Interviewer: The target is a heavy-metal-associated domain-containing protein from Massilia.

Target sequence: MIHQNLQLAGVLDAAGVAKITKALRAIDGVAEAVASDGASRVGIVYDSDSTSAQEIAAVLERAGYPLHDKPKSGGGCCGACGGSGH

Starting minibinder: MRLLKKEELTPDAVRKLAAMIIFWVRDNAPPGSLTAMRIMRIAERIMRIAMRKPDGFSEEDRDEIARNLEEIRELLEEIES

Designer: All structures and outcomes here are computed predictions of the interface, not measurements.

Interviewer: Binder Lys16 grazes target Glu32, and Met47 packs against target Met1, Ala31 and Val45. Does K16R/M47A hurt or help predicted binding?

Designer: Neither, so the starting design remains the current lead. Arg16 rests against Glu32, while Ala47 reaches only Met1. The changes may offset each other, or both may matter little.

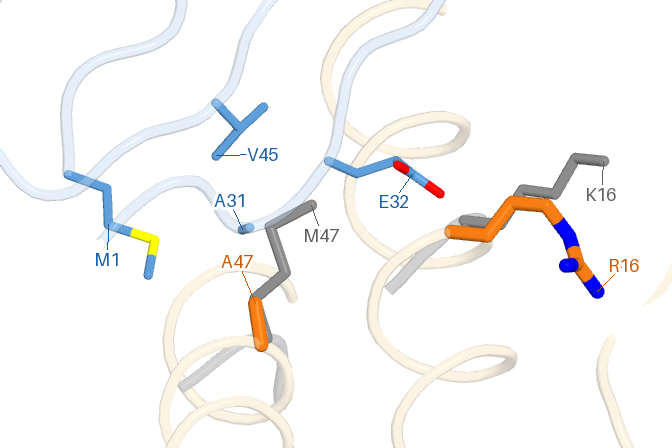
K16R/M47A near target Met1, Ala31, Glu32 and Val45, with old side chains gray, new ones orange and target residues blue. These views use one predicted model apiece and draw its polar contacts as dashes; the discussion ignores those that don't recur across predictions.

Interviewer: Binder Ile22 touches target His3, while Phe23 lies across His3, Gln4, Asn5, Val34, Gly43, Ile44 and Val45. How would you describe the impact of I22Q/F23M?

Designer: Strongly negative, most likely. No reliable binding pose emerges. Flexible methionine may be a poor substitute for a flat ring against these strands, though polar Gln22 could also contribute.

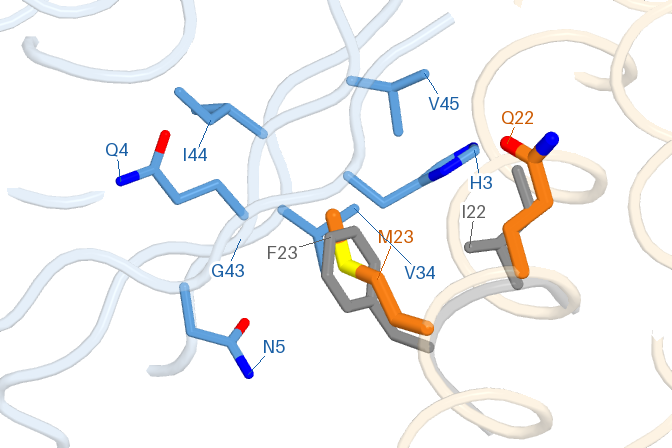
I22Q/F23M beside target His3, Asn5, Val34 and Val45.

Interviewer: A19V/F23L changes that ring and binder Ala19, which sits against target Glu32. Gain, loss or neutral?

Designer: A large predicted loss, with no dependable pose. Leucine may cover the strands less well, and branched valine may crowd Glu32.

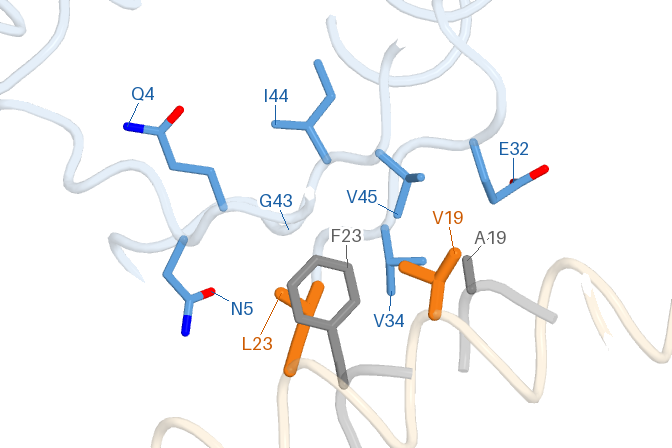
A19V/F23L near target Glu32, Val34 and Gly43.

Interviewer: Binder Arg15 hydrogen-bonds to the backbone of target Val30 and Ala31, near like-charged Arg25. Met51 packs against target Met1 and Ala31. Is R15M/M51A a gain-of-binding variant?

Designer: No, it is predicted to lose heavily, and its placement is uncertain. Methionine's side chain cannot donate those hydrogen bonds and alanine offers less packing, so either replacement could be responsible.

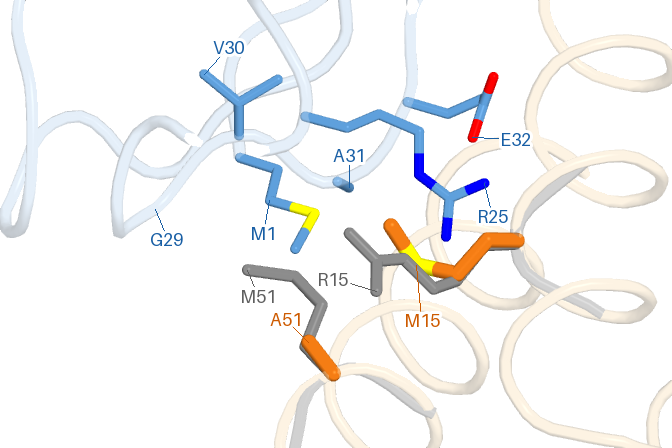
R15M/M51A overlaid on the lead's pose, near target Met1, Val30 and Ala31.

Interviewer: K16N/D27E alters binder Lys16, beside target Glu32, and Asp27, which forms a salt bridge with target Arg41. Does it hurt or help?

Designer: Neither, in the model, so it isn't kept. Asn16 makes a backbone hydrogen bond with Glu32, while Glu27 loses the bridge. Binder Met40 and Glu44 gain packing on target His3, and Phe23 leaves Val34. The bridge seems dispensable, or compensated.

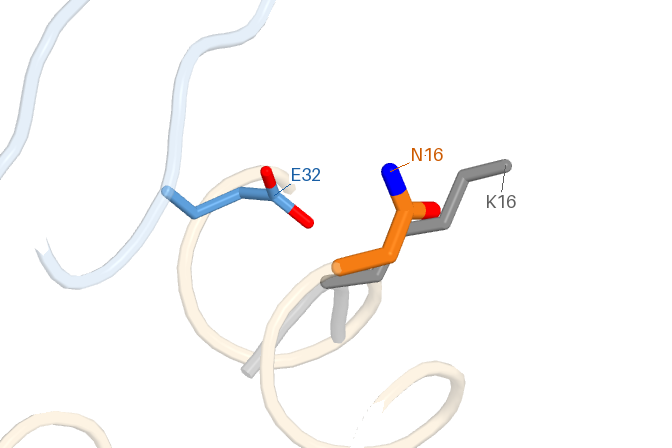
K16N beside target Glu32.

Interviewer: Binder Asp12 pairs with target Arg25, near like-charged Glu32, and Phe23 covers the strands. What is the impact of D12Q/F23Y?

Designer: Negative, most likely. Tyr23 keeps much of the packing and hydrogen-bonds to the backbone of target Gln4 and Ile44, but neutral Gln12 only brushes Arg25. Losing that salt bridge, or accommodating the hydroxyl, may outweigh the new bonds.

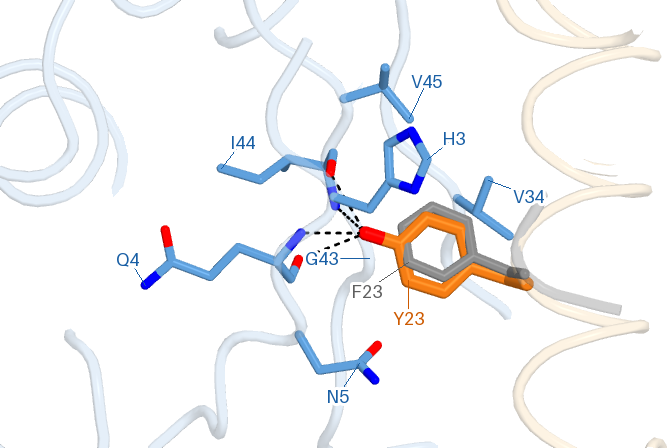
F23Y among target Gln4, Gly43 and Ile44.

Interviewer: In M1P/D12E/M47I/E80A, the binder's Met1 and Glu80 have no steady contacts, Asp12 bridges to target Arg25, and Met47 touches target Met1, Ala31 and Val45. Which label fits?

Designer: Neutral, by prediction, and the current lead stands. Glu12 keeps the bridge and packs against Arg25, while Ile47 touches only target Met1. Position 47 again appears tolerant.

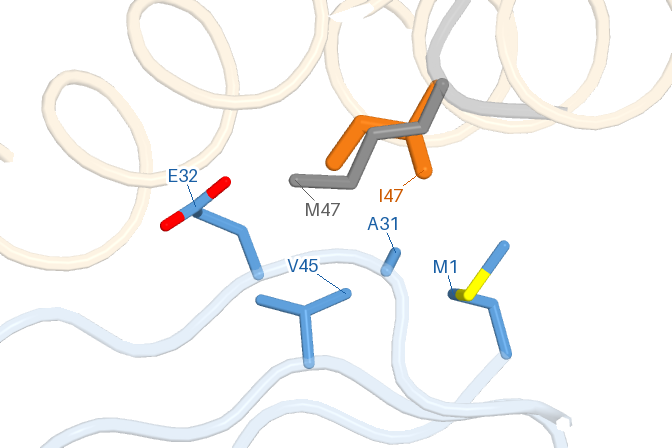
M47I near target Met1, Ala31 and Val45.

Interviewer: F23I/R48F replaces the binder's ring on the strands and Arg48, which leans on target Met1. Does it gain binding?

Designer: No, a severe loss is predicted, without a credible pose. Branched isoleucine probably cannot reproduce the ring's flat contact, although Phe48 may share the blame.

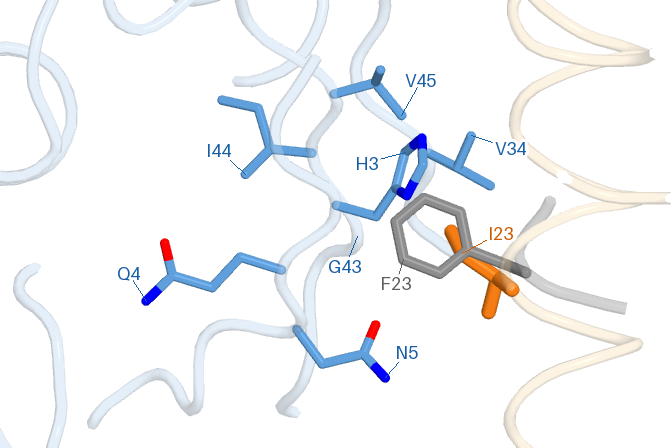
F23I near target Asn5, Val34 and Gly43.

Interviewer: I22W/F23W enlarges binder Ile22, on target His3, and Phe23, on the strands. Hurt or help?

Designer: It is expected to hurt badly, and no convincing complex forms. Adjacent tryptophans may be too bulky for the helix to lie close.

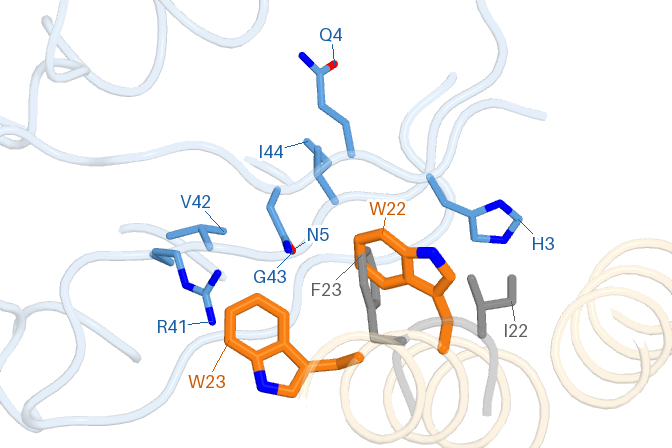
I22W/F23W near target His3, Asn5 and Arg41.

Interviewer: Binder Ala19 touches target Glu32, and Arg26 packs against target His3, hydrogen-bonding to its side chain and backbone. How would you describe A19R/R26Q?

Designer: Very negative, most likely, with the pose unresolved. Arginine might complement Glu32 in charge yet lack room, and glutamine may serve His3 less well.

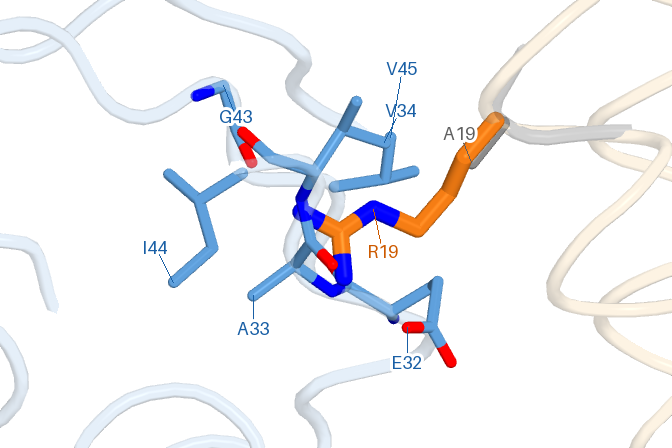
A19R overlaid on the lead's pose, near target Glu32 and Val34.

Interviewer: Binder Ile21 has no steady target contact, and Glu44 hydrogen-bonds to target His3. Is I21V/E44D a gain, a loss or neutral?

Designer: A predicted gain, and it becomes the current lead. Asp44 keeps the His3 bond and adds one to the backbone of target Met1. The shorter acid may be better positioned, though Val21, still making no contact, could act indirectly.

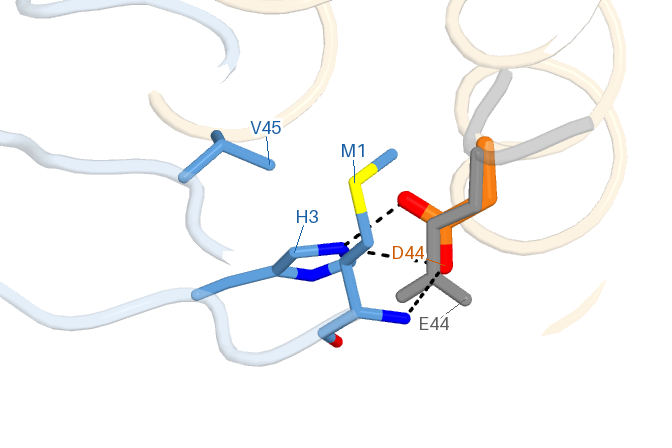
E44D beside target Met1 and His3.

Interviewer: Next is D12E/L17Q/M40A/M47L. Binder Asp12 pairs with target Arg25, Leu17 makes no steady contact, Met40 grazes target His3, and Met47 touches target Met1, Ala31 and Val45. Does it gain binding?

Designer: Yes, in the model, and all four replacements carry forward. Glu12 keeps the bridge, Leu47 retains all three partners, and binder Asp44 now packs against His3. Leucine may fill its patch with less flexibility, but the contacts change too little to single out a cause.

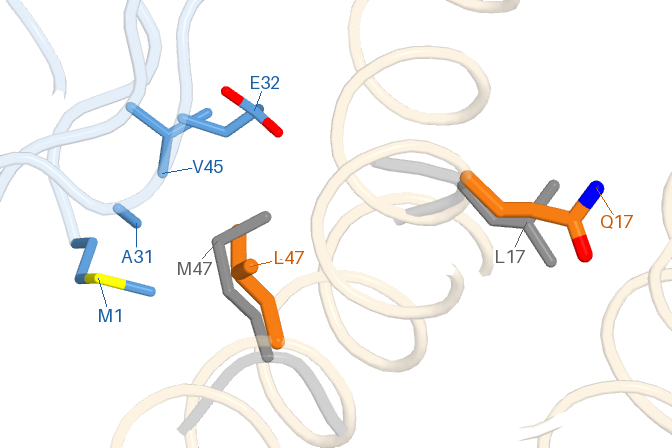
L17Q/M47L, with target Met1, Ala31 and Val45.

Interviewer: In this lead, binder Ile22 rests on target His3, while Arg26 only skims His3 and Asn5. Does I22V/R26N hurt or help?

Designer: It is predicted to hurt greatly. Val22 still touches His3 and Asn26 grazes it, but binder Asp44 loses hold of His3 and Leu47 leaves target Met1. Binder Met20 picks up target Val34. Shortening both side chains may unsettle the arrangement around His3.

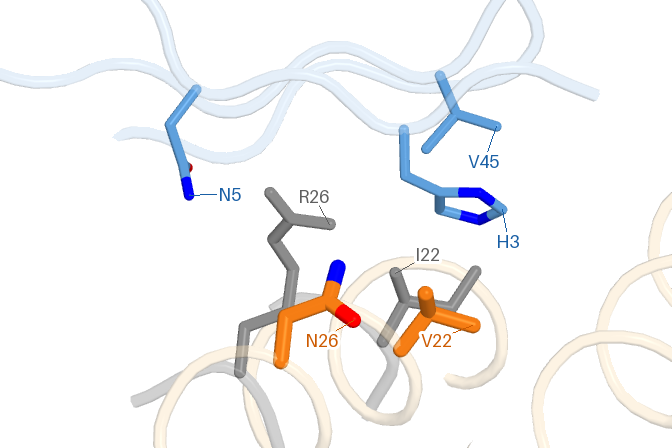
I22V/R26N near target His3 and Asn5.

Interviewer: Binder Arg15 touches target Arg25 and bonds to Ala31's backbone, Phe23 covers the strands, Arg48 and Met51 touch target Met1, and Met51 also reaches Ala31. What is the impact of R15N/F23H/R48W/M51Y?

Designer: Sharply negative, most likely. With no trustworthy pose and four contact residues changed, the cause is unclear, though histidine is a smaller, more polar ring than phenylalanine.

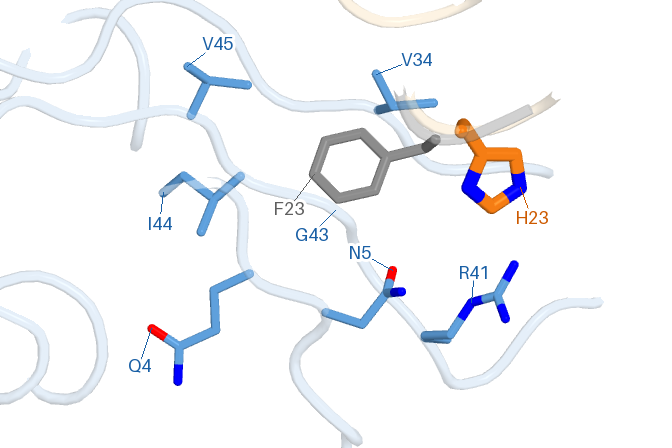
F23H overlaid on the lead's pose, near target Asn5, Val34 and Gly43.

Interviewer: R26K/I39A changes binder Arg26, lightly touching target His3 and Asn5, and Ile39, which has no steady contact. Gain, loss or neutral?

Designer: A computed gain, making this the current lead. Lys26 packs against His3, perhaps because its slim, flexible chain fits more easily. Ala39 makes no contact, but an indirect contribution remains possible.

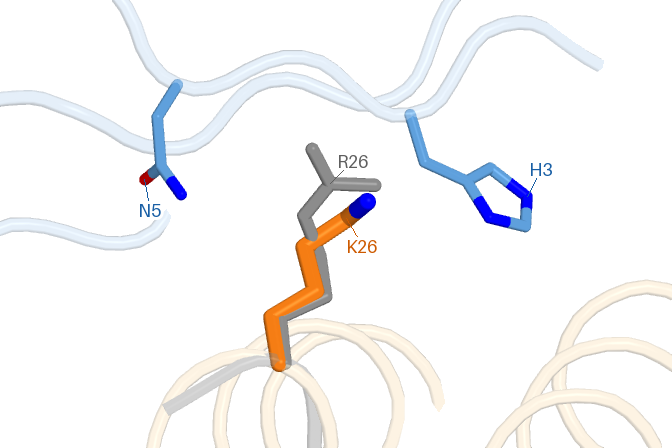
R26K beside target His3 and Asn5.

Interviewer: Binder Glu12 bridges to target Arg25, and Lys26 lies against target His3. Is E12Y/K26F a gain-of-binding variant?

Designer: No, predicted binding falls steeply. Both rings pack against those same partners, and binder Arg15 and Met51 gain contacts with target Val30 and Gly29, respectively. However, the salt bridge disappears and binder Asp44 releases His3. Extra packing apparently cannot replace those polar interactions.

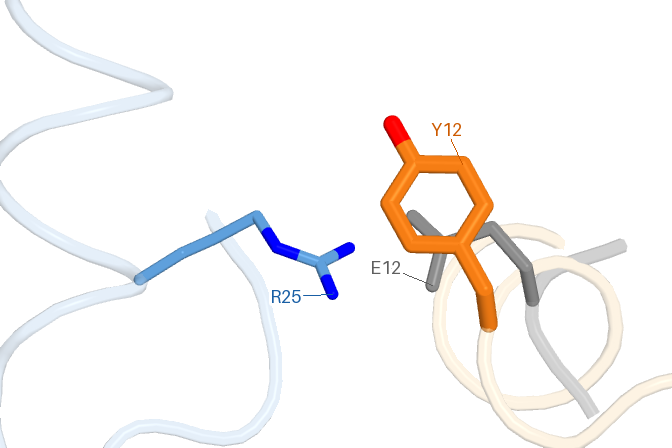
E12Y beside target Arg25.

Interviewer: F23W/K26Y replaces binder Phe23, on the strands, and Lys26, on target His3. Hurt or help?

Designer: It should hurt considerably, as the prediction finds no secure pose. Two larger side chains a helical turn apart may overcrowd this surface.

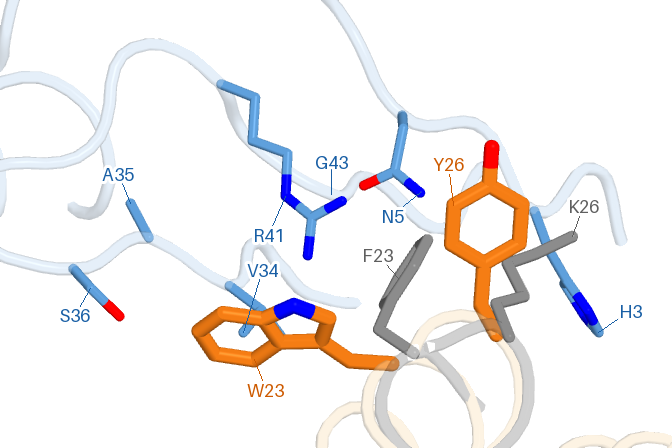
F23W/K26Y overlaid on the lead's pose, near target His3, Asn5 and Val34.

Interviewer: Which design comes out best?

Designer: The one carrying D12E/L17Q/I21V/R26K/I39A/M40A/E44D/M47L. It is predicted to bind far better than the start, with a confidently modelled interface.

Its sequence: MRLLKKEELTPEAVRKQAAMVIFWVKDNAPPGSLTAMRAARIADRILRIAMRKPDGFSEEDRDEIARNLEEIRELLEEIES

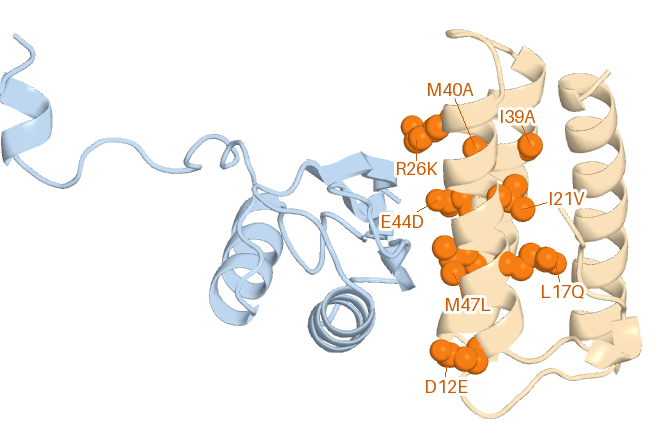
The final complex, with the target pale blue, the binder pale orange and side chains differing from the start as orange spheres.

Interviewer: What does this target want from a binder?

Designer: The predictions favor phenylalanine at binder position 23, spread across the target's strands. Every variant replacing it fares worse, although each also changes something else. Around target His3, they favor Ile22, a long, flexible Lys26 and a short, acidic Asp44 that also bonds to the backbone of target Met1.

They favor an acid at binder position 12 facing target Arg25, Arg15 bonding to target Ala31's backbone, and small Ala19 against target Glu32. Binder Leu47, Arg48 and Met51 cover target Met1, with Leu47 also reaching Ala31 and Val45. Binder positions 16, 27 and 47 look comparatively forgiving.

They argue against losing the charge at binder position 12, enlarging Ala19, shrinking Ile22 and position 26 together, or putting bulky rings at 22 or 26. Because the replacements come in groups, these preferences remain inferences.